Q: The target is small ribosomal subunit protein uS10 from Caldicellulosiruptor bescii: MSKAQRMRIKLKSFDYKLLEQSAKKIVETAKNTGAEVSGPVPLPTDREVITIIRAPHKYKDSREQFEIKTHKRLIDIIKPTQKTVDALMRVELPAGVDIEIKLKEV

The starting binder is a nanobody: EVQLVESGGGVVQPGGSLRLSCAASGFTIRIYYMAWYRQAAGIERELIASIDILGSTKYVDSVKGRFTISRDNSENTMYLQMNSLRAEDTGLYYCARRPLLRPSLQYWGQGTLVTVSS

Predicted structure:
């Protein structure tokens, strides 16, 4: 490793509480190893509307709309060390949280 | 689809060398903890070498100085150079991928057989 790097972690979940708990765990774990952490930063929530037509009623329009929200957070770990990576390897996030990781040069 | 395909195993005399390859597809090896395990007959798989996301390598004492783990990110392939092979190095060699933040989702290759015999 010859250059400084930044680890960018993007988290997504339908479950706001799982997402917040997971983001907190990552930040705490990285900080405990001495790494500099930026975030968690909320990203725009994705929304999907599903319309379901109920059994018809002669005098009423029977429609329902359901909203599916995907919450997102962004975390940067600046110049992660071997200790930071080792600590993150021991963390187990729940299956309801989608994880995307990228390494970028500083 | 995630795949790990090991190759390079074979029969070699004591003191000889082999180079194992682990070709990955469906993901980028650069951002994963990658490792080699070996399994001798009647024994549990043991971790023998690893390379982390930052490129730091670790080895079990029995292979230090003889085995070298490396990866080629442009070919998406991990290697294990095995020198000064001994009879006790005989076994199935597996490559493995371990994700950050979800290590329980470790993925295994099918293994490649190494036989060290005179």
């Amino acid at each position: 490793m010859s250059k400084a790097q930044r680890m960018r972690i993007k988290l997504k979940s339908f479950d706001y509480k799982l997402l917040e708990q997971s983001a907190k765990k990552i930040v705490e774990t990285a900080k405990n190893t001495g790494a500099e952490v930026s975030g968690p930063v909320p990203l725009p929530t994705d929304r999907e509307v599903i319309t379901i037509i109920r059994a018809p009623h002669k005098y009423k329009d029977s429609r329902e709309q359901f909203e599916i929200k995907t919450h997102k957070r962004l975390i940067d770990i600046i110049k992660p060390t071997q200790k930071t990576v080792d600590a993150l390897m021991r963390v187990e996030l729940p299956a309801g949280v989608d994880i995307e990781i990228k390494l970028k040069e500083v | 689809e995630v795949q790990l395909v090991e190759s390079g195993g074979g029969v070699v005399q004591p003191g000889g060398s082999l180079r194992l390859s682990c070709a990955a597809s469906g993901f980028t090896i650069r951002i994963y903890y990658m490792a080699w395990y070996r399994q001798a007959a009647g024994i549990e798989r043991e971790l023998i070498a690893s390379i982390d996301i930052l490129g730091s390598t670790k080895y079990v004492d029995s292979v230090k100085g003889r085995f070298t783990i490396s990866r080629d990110n442009s070919e998406n392939t991990m290697y294990l150079q095995m020198n000064s092979l001994r009879a006790e190095d005989t076994g199935l060699y597996y490559c493995a991928r371990r994700p950050l933040l979800r290590p329980s989702l470790q993925y295994w290759g099918q293994g490649t057989l190494v036989t060290v015999s005179s």

Where do they meet?

A: At a largely hydrophobic surface between the target's helix around Val85 and Met89 and its strands carrying Met7 and Ile101, bordered by its Val91 to Ala95 loop. Numbering is sequential along each chain, not an antibody scheme. All structures and binding outcomes here are predictions from a modelled interface, not measurements.

Q: Binder Tyr33 rests on target Met89, and binder Leu54 on target Pro80, Thr81 and Val85. Is tyrosine 33 to valine with leucine 54 to alanine an improvement or a regression?

A: A large predicted regression, with no reliable pose. Both side chains shrink, which probably costs packing.

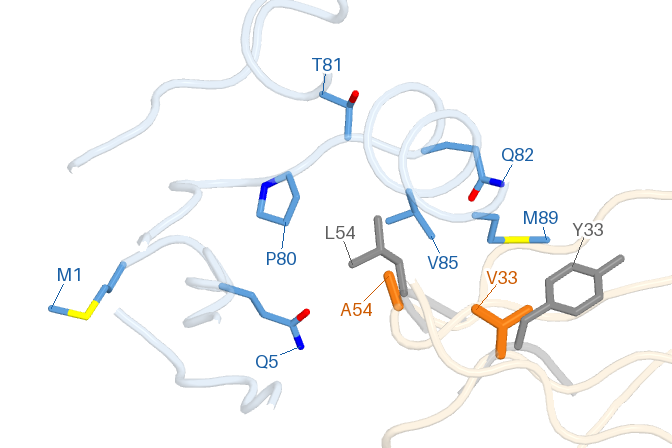
Tyrosine 33 to valine and leucine 54 to alanine, with old side chains gray, new ones orange, and target residues, including Val85 and Met89, blue. The close-ups each come from a single predicted structure, whose polar contacts are dashed; the discussion ignores those that don't recur across predictions.

Q: Binder Arg30 grazes target Leu103, while binder Arg102 hydrogen-bonds to the target backbone at Leu93, Pro94 and Val97. Should I expect arginine 30 to lysine with arginine 102 to leucine to boost binding?

A: No, expect a steep decline. No convincing complex emerges, possibly because leucine's side chain cannot donate those bonds.

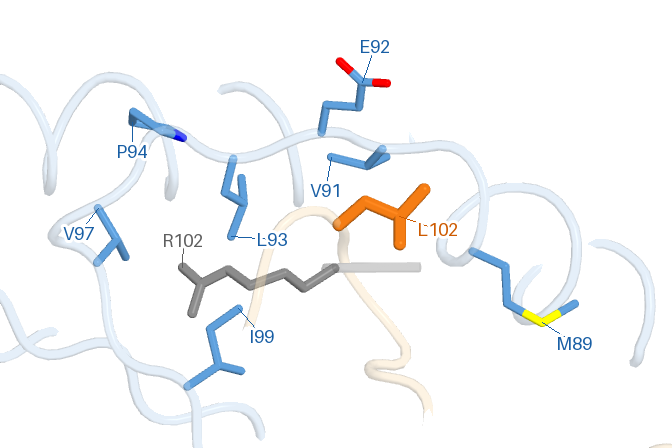
Arginine 102 to leucine, beside target Leu93, Pro94 and Val97.

Q: Binder Arg98 touches target Met89, and binder Leu101 sits among target Ile9, Ile26, Leu88, Val91, Leu93 and Ile99. What does arginine 98 to lysine with leucine 101 to aspartate do to the complex?

A: It is predicted to weaken it greatly, leaving the pose uncertain. Burying a carboxylate in a hydrophobic pocket is the likelier cause.

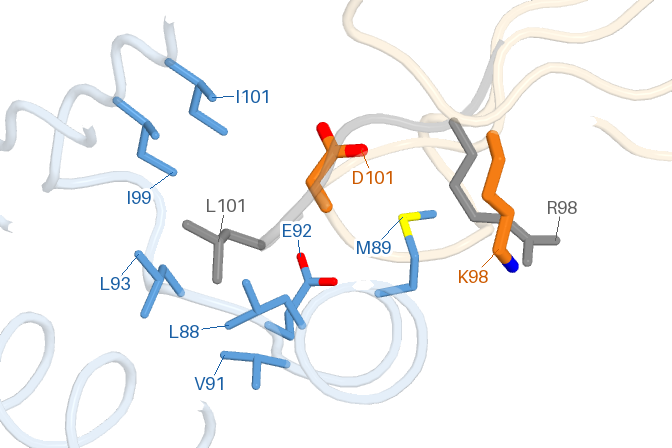
Arginine 98 to lysine and leucine 101 to aspartate, laid onto the parent's pose near target Leu88, Met89 and Leu93.

Q: Binder Pro99 only brushes target Met89. Could proline 99 to methionine weaken the interaction?

A: Unlikely; it is expected to strengthen it, and this variant becomes the parent sequence, the base for further replacements. The methionine reaches target Ile99, as does binder Arg102, and binder Pro103 meets target Met89. A longer nonpolar side chain and freer backbone may help the CDR3 loop settle.

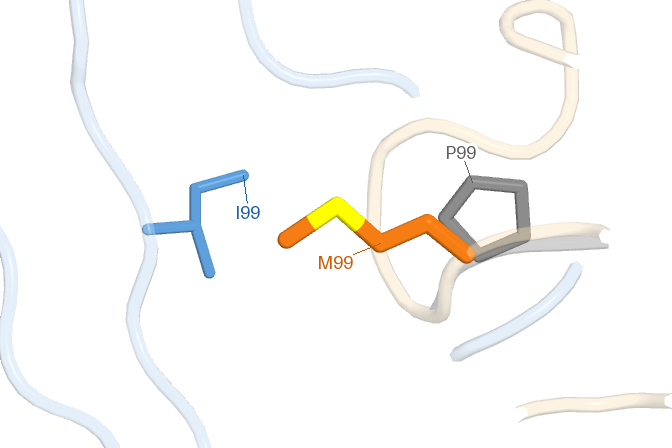
Proline 99 to methionine, beside target Ile99.

Q: Binder Leu100 lies against target Met7, Leu88, Met89 and Ile101, and binder Arg102 still bonds to the target backbone. Does leucine 100 to tryptophan with arginine 102 to isoleucine give a tighter hold?

A: Seemingly not; the modelled grip loosens sharply, with no dependable pose. Tryptophan may be too bulky, and isoleucine lacks arginine's donors.

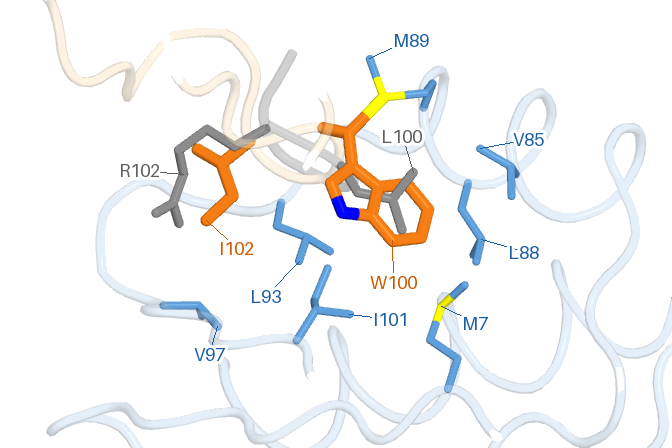
Leucine 100 to tryptophan and arginine 102 to isoleucine, near target Met7, Leu88 and Leu93.

Q: Binder Lys58 forms a salt bridge with target Asp86. Is lysine 58 to arginine, with leucine 100 to isoleucine in that same hydrophobic patch, likely to be harmful?

A: No, it is predicted to be beneficial, and both enter the parent sequence. Binder Arg58 keeps the bridge and adds target Gln82, while binder Ile100 keeps leucine's partners, perhaps fitting them better. Binder Ile53 loses target Leu103, and binder Ser56 its hydrogen bond to target Gln82, so contacts alone don't explain the gain.

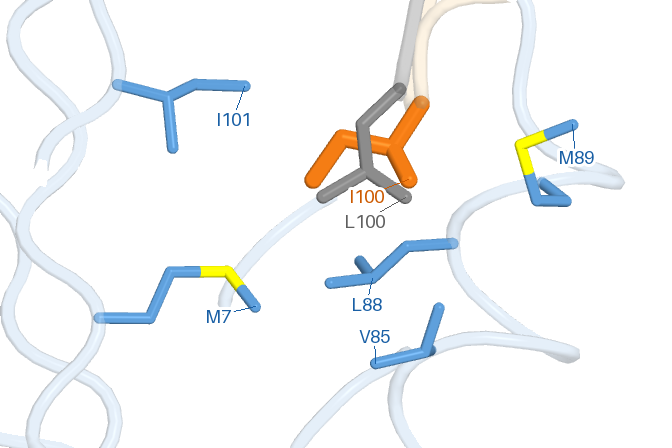
Leucine 100 to isoleucine, among target Met7, Leu88, Met89 and Ile101.

Q: With binder Arg58 on that bridge and binder Leu101 in its pocket, is arginine 58 to histidine plus leucine 101 to isoleucine an improvement or a regression?

A: A large computed regression, without a trustworthy pose. Mostly neutral histidine probably gives up the bridge, and isoleucine's branching may fit the pocket poorly.

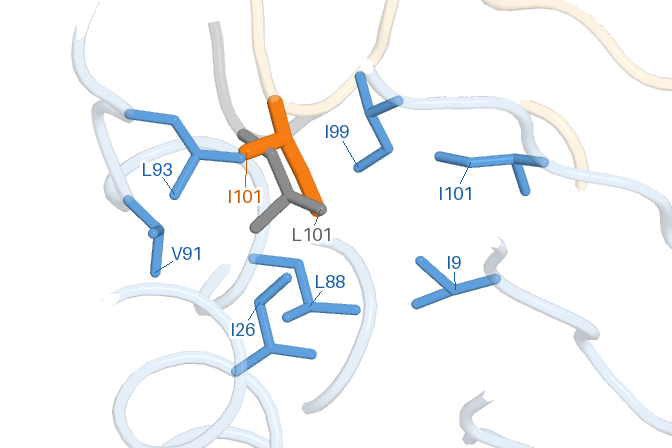
Leucine 101 to isoleucine, among target Ile9, Ile26, Leu88 and Leu93.

Q: Binder Ser56 touches target Gln82. Should I expect a boost from serine 56 to arginine plus arginine 102 to methionine at the backbone-bonding position?

A: No, expect a large decline. The binder's placement is uncertain; methionine cannot replace arginine's hydrogen bonds, and the new arginine may crowd the target helix.

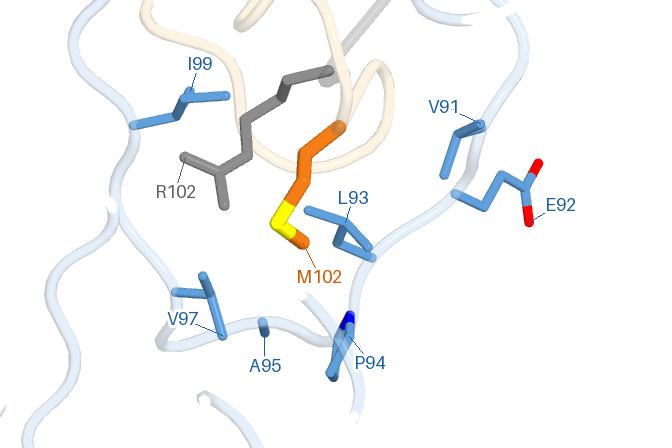
Arginine 102 to methionine, near target Leu93, Pro94 and Val97.

Q: Binder Leu54 and Ser56 together cover target Pro80 to Gln82 and Val85. What does leucine 54 to asparagine with serine 56 to asparagine do to the complex?

A: It weakens it greatly in the prediction. Binder Asn56 hydrogen-bonds to target Gln82 and binder Ile53 regains target Leu103, but binder Asn54 merely skims the surface. The lost nonpolar packing probably outweighs those gains.

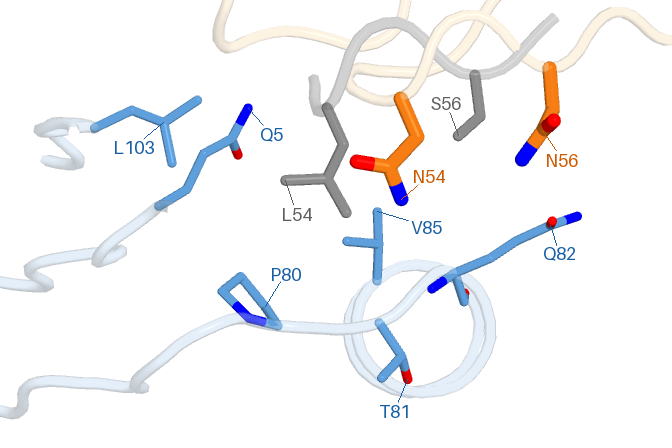
Leucine 54 to asparagine and serine 56 to asparagine, near target Pro80, Gln82 and Val85.

Q: Binder Tyr33 leans on target Met89, while binder Gln106 makes no consistent contact. Could tyrosine 33 to leucine with glutamine 106 to isoleucine weaken the interaction?

A: Unlikely; predicted binding strengthens, and both join the parent sequence. Binder Leu33 keeps target Met89, and binder Ile106 still has no steady partner. Binder Ile53 and Pro103 pick up target Leu103 and Val91, respectively. Leucine may suit the methionine better, but neither replacement is isolated.

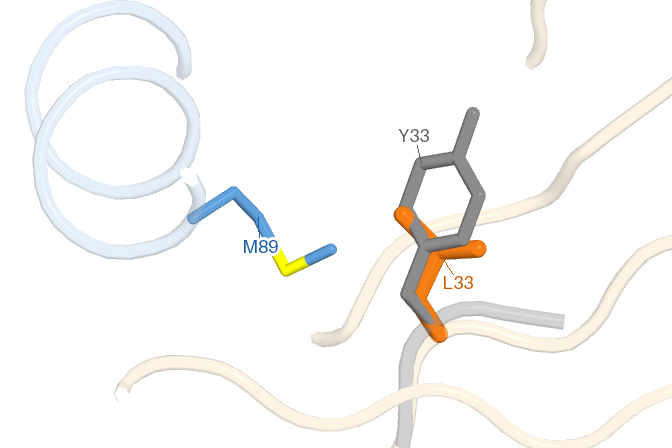
Tyrosine 33 to leucine, beside target Met89.

Q: Binder Leu54 still covers target Pro80, Thr81 and Val85. Does the leucine 54 to histidine variant hold on more tightly?

A: Seemingly not; its computed grip is far looser. Histidine hydrogen-bonds to the target backbone from Pro80 to Gln82, and binder Arg30 gains a salt bridge with target Glu105. Yet binder Asp52, Ile53 and Pro103 lose packing, suggesting that the polar ring disturbs the wider fit.

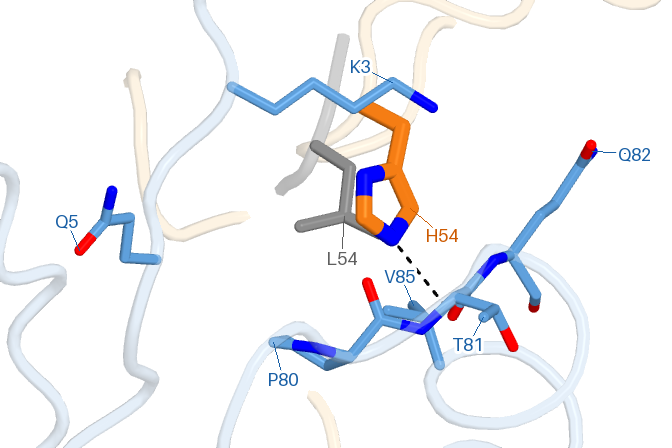
Leucine 54 to histidine, near target Pro80, Thr81, Gln82 and Val85.

Q: Binder Ile31 touches target Ile101. Is isoleucine 31 to leucine likely to be harmful?

A: No, it is predicted to be neutral, so the parent sequence stays. Leucine meets target Lys102 instead, apparently an even trade.

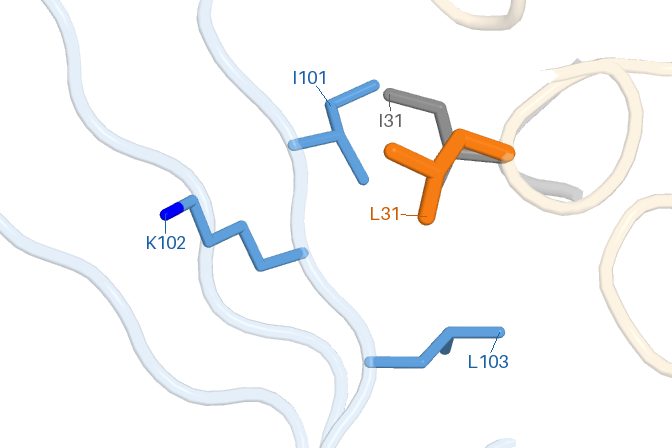
Isoleucine 31 to leucine, beside target Ile101, Lys102 and Leu103.

Q: Next to the backbone-bonding binder Arg102, binder Pro103 contacts target Met89, Val91 and Glu92. Is arginine 102 to alanine with proline 103 to histidine an improvement or a regression?

A: A large predicted regression. Both new residues form backbone bonds with target Val91, and histidine also bonds to target Met89 and Glu92. These seemingly cannot make up for arginine's bonds and proline's packing.

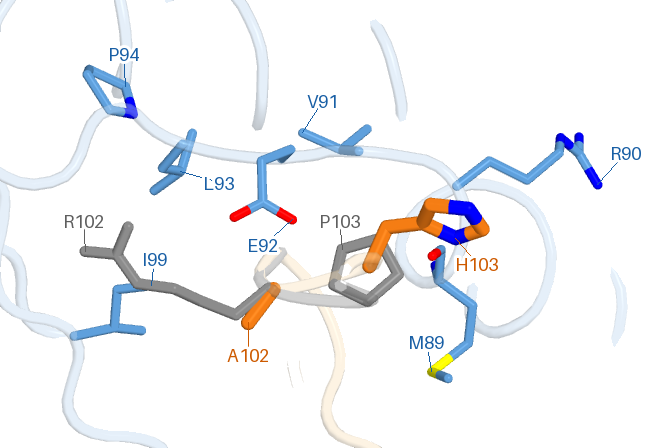
Arginine 102 to alanine and proline 103 to histidine, near target Met89, Val91 and Glu92.

Q: Binder Arg102 also lies along target Ile99. Should I expect arginine 102 to tryptophan alone to boost binding?

A: No, expect a sharp decline. Tryptophan contacts target Leu93 and Ile99, but arginine's hydrogen bonds vanish, as does a backbone bond between binder Ser104 and target Glu92. Those target carbonyls apparently need donors more than bulk.

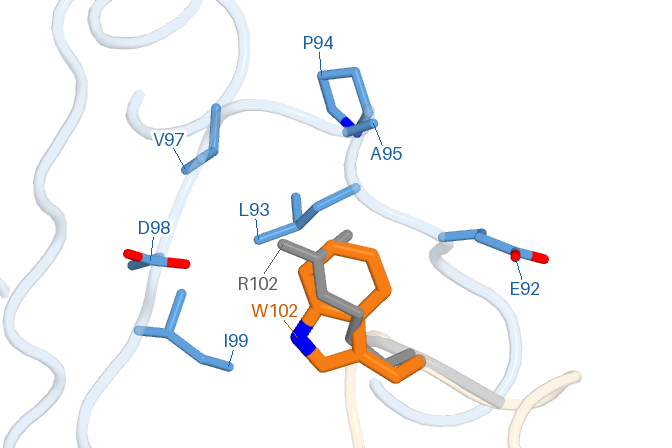
Arginine 102 to tryptophan, near target Leu93, Pro94, Val97 and Ile99.

Q: Binder Asp52 touches target Val85, close to the like-charged target Asp86. What does aspartate 52 to isoleucine do to the complex?

A: It is predicted to weaken it. Isoleucine removes the repulsion and contacts target Gln82 and Val85, while binder Pro103 loses target Val91. The contacts offer no clear explanation.

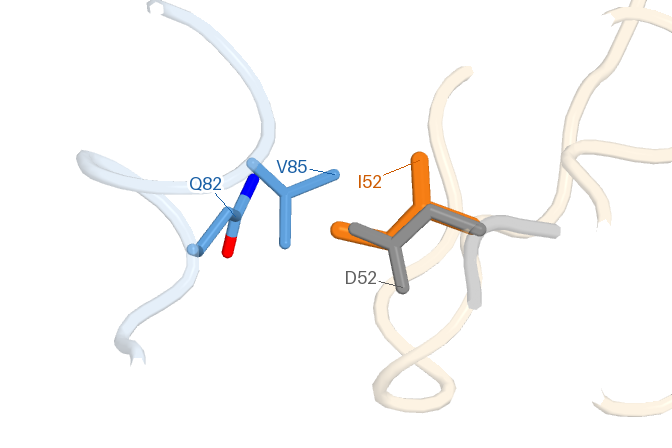
Aspartate 52 to isoleucine, beside target Gln82 and Val85.

Q: Binder Arg58 touches target Gln82 and pairs with target Asp86. Could arginine 58 to lysine weaken the interaction?

A: Unlikely; modelled binding stays similar, and the parent sequence keeps arginine. Lysine makes both contacts, so either cation seems adequate. This hints that binder Ile100 drives the earlier paired gain.

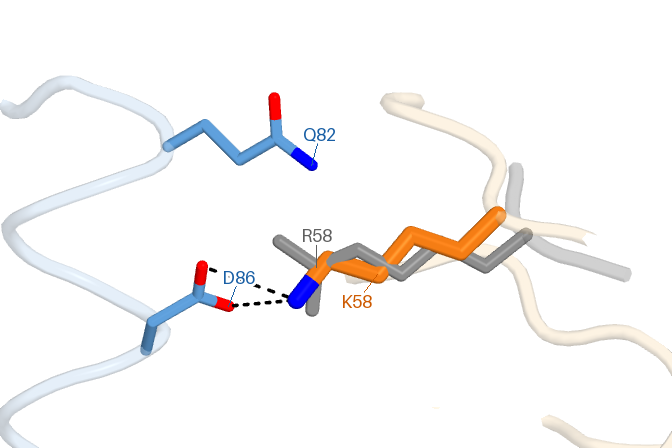
Arginine 58 to lysine, beside target Gln82 and Asp86.

Q: Binder Arg98 and Pro103 share target Met89, and the proline also meets target Val91 and Glu92. Does arginine 98 to isoleucine with proline 103 to tyrosine give a tighter hold?

A: Seemingly not; the predicted grip loosens greatly. Those contacts persist and tyrosine adds target Arg90, but binder Ile53 loses target Met7 and binder Met99 loses target Ile101. The loop may shift without proline's rigidity, though either replacement could be responsible.

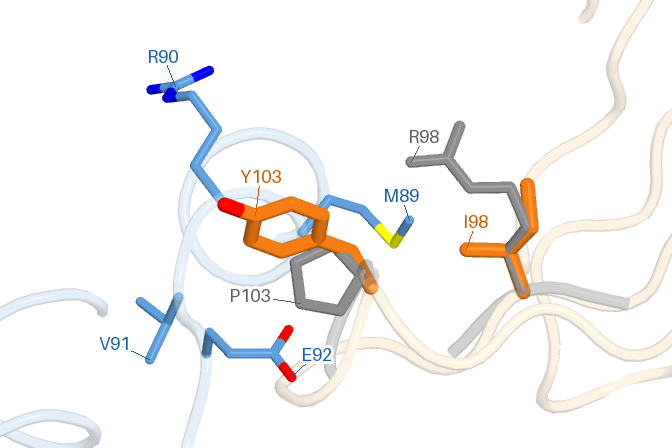
Arginine 98 to isoleucine and proline 103 to tyrosine, near target Met89 through Glu92.

Q: Which design comes out best?

A: This one, predicted to bind far better than the start: EVQLVESGGGVVQPGGSLRLSCAASGFTIRIYLMAWYRQAAGIERELIASIDILGSTRYVDSVKGRFTISRDNSENTMYLQMNSLRAEDTGLYYCARRMILRPSLIYWGQGTLVTVSS

It has a confidently modelled interface and carries tyrosine 33 to leucine, lysine 58 to arginine, proline 99 to methionine, leucine 100 to isoleucine and glutamine 106 to isoleucine.

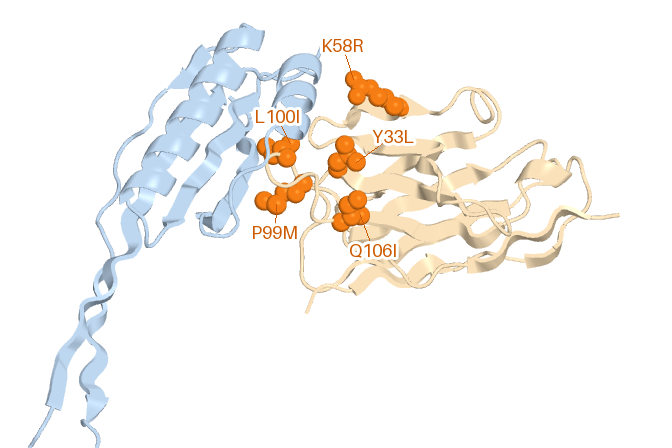
The final complex, with the target pale blue, the binder pale orange and the replaced side chains as orange spheres.

Q: What does this target want from a binder?

A: The predictions favor a nonpolar CDR3 core, with binder Met99 on the target strand, binder Ile100 between strands and helix, and binder Leu101 in the pocket. Beside these they favor binder Arg102 donating hydrogen bonds to the target backbone, and binder Pro103 and Ser104 against target Glu92. Along the helix, they favor leucine at binder position 54, probably leucine at 33, and a positive side chain at 58 facing target Asp86.

They disfavor polar residues at binder position 54, isoleucine at 52 and losing arginine at 102. Charge or altered branching at binder position 101 and aromatic rings at 100 or 103 also look risky, though that evidence comes only from paired replacements.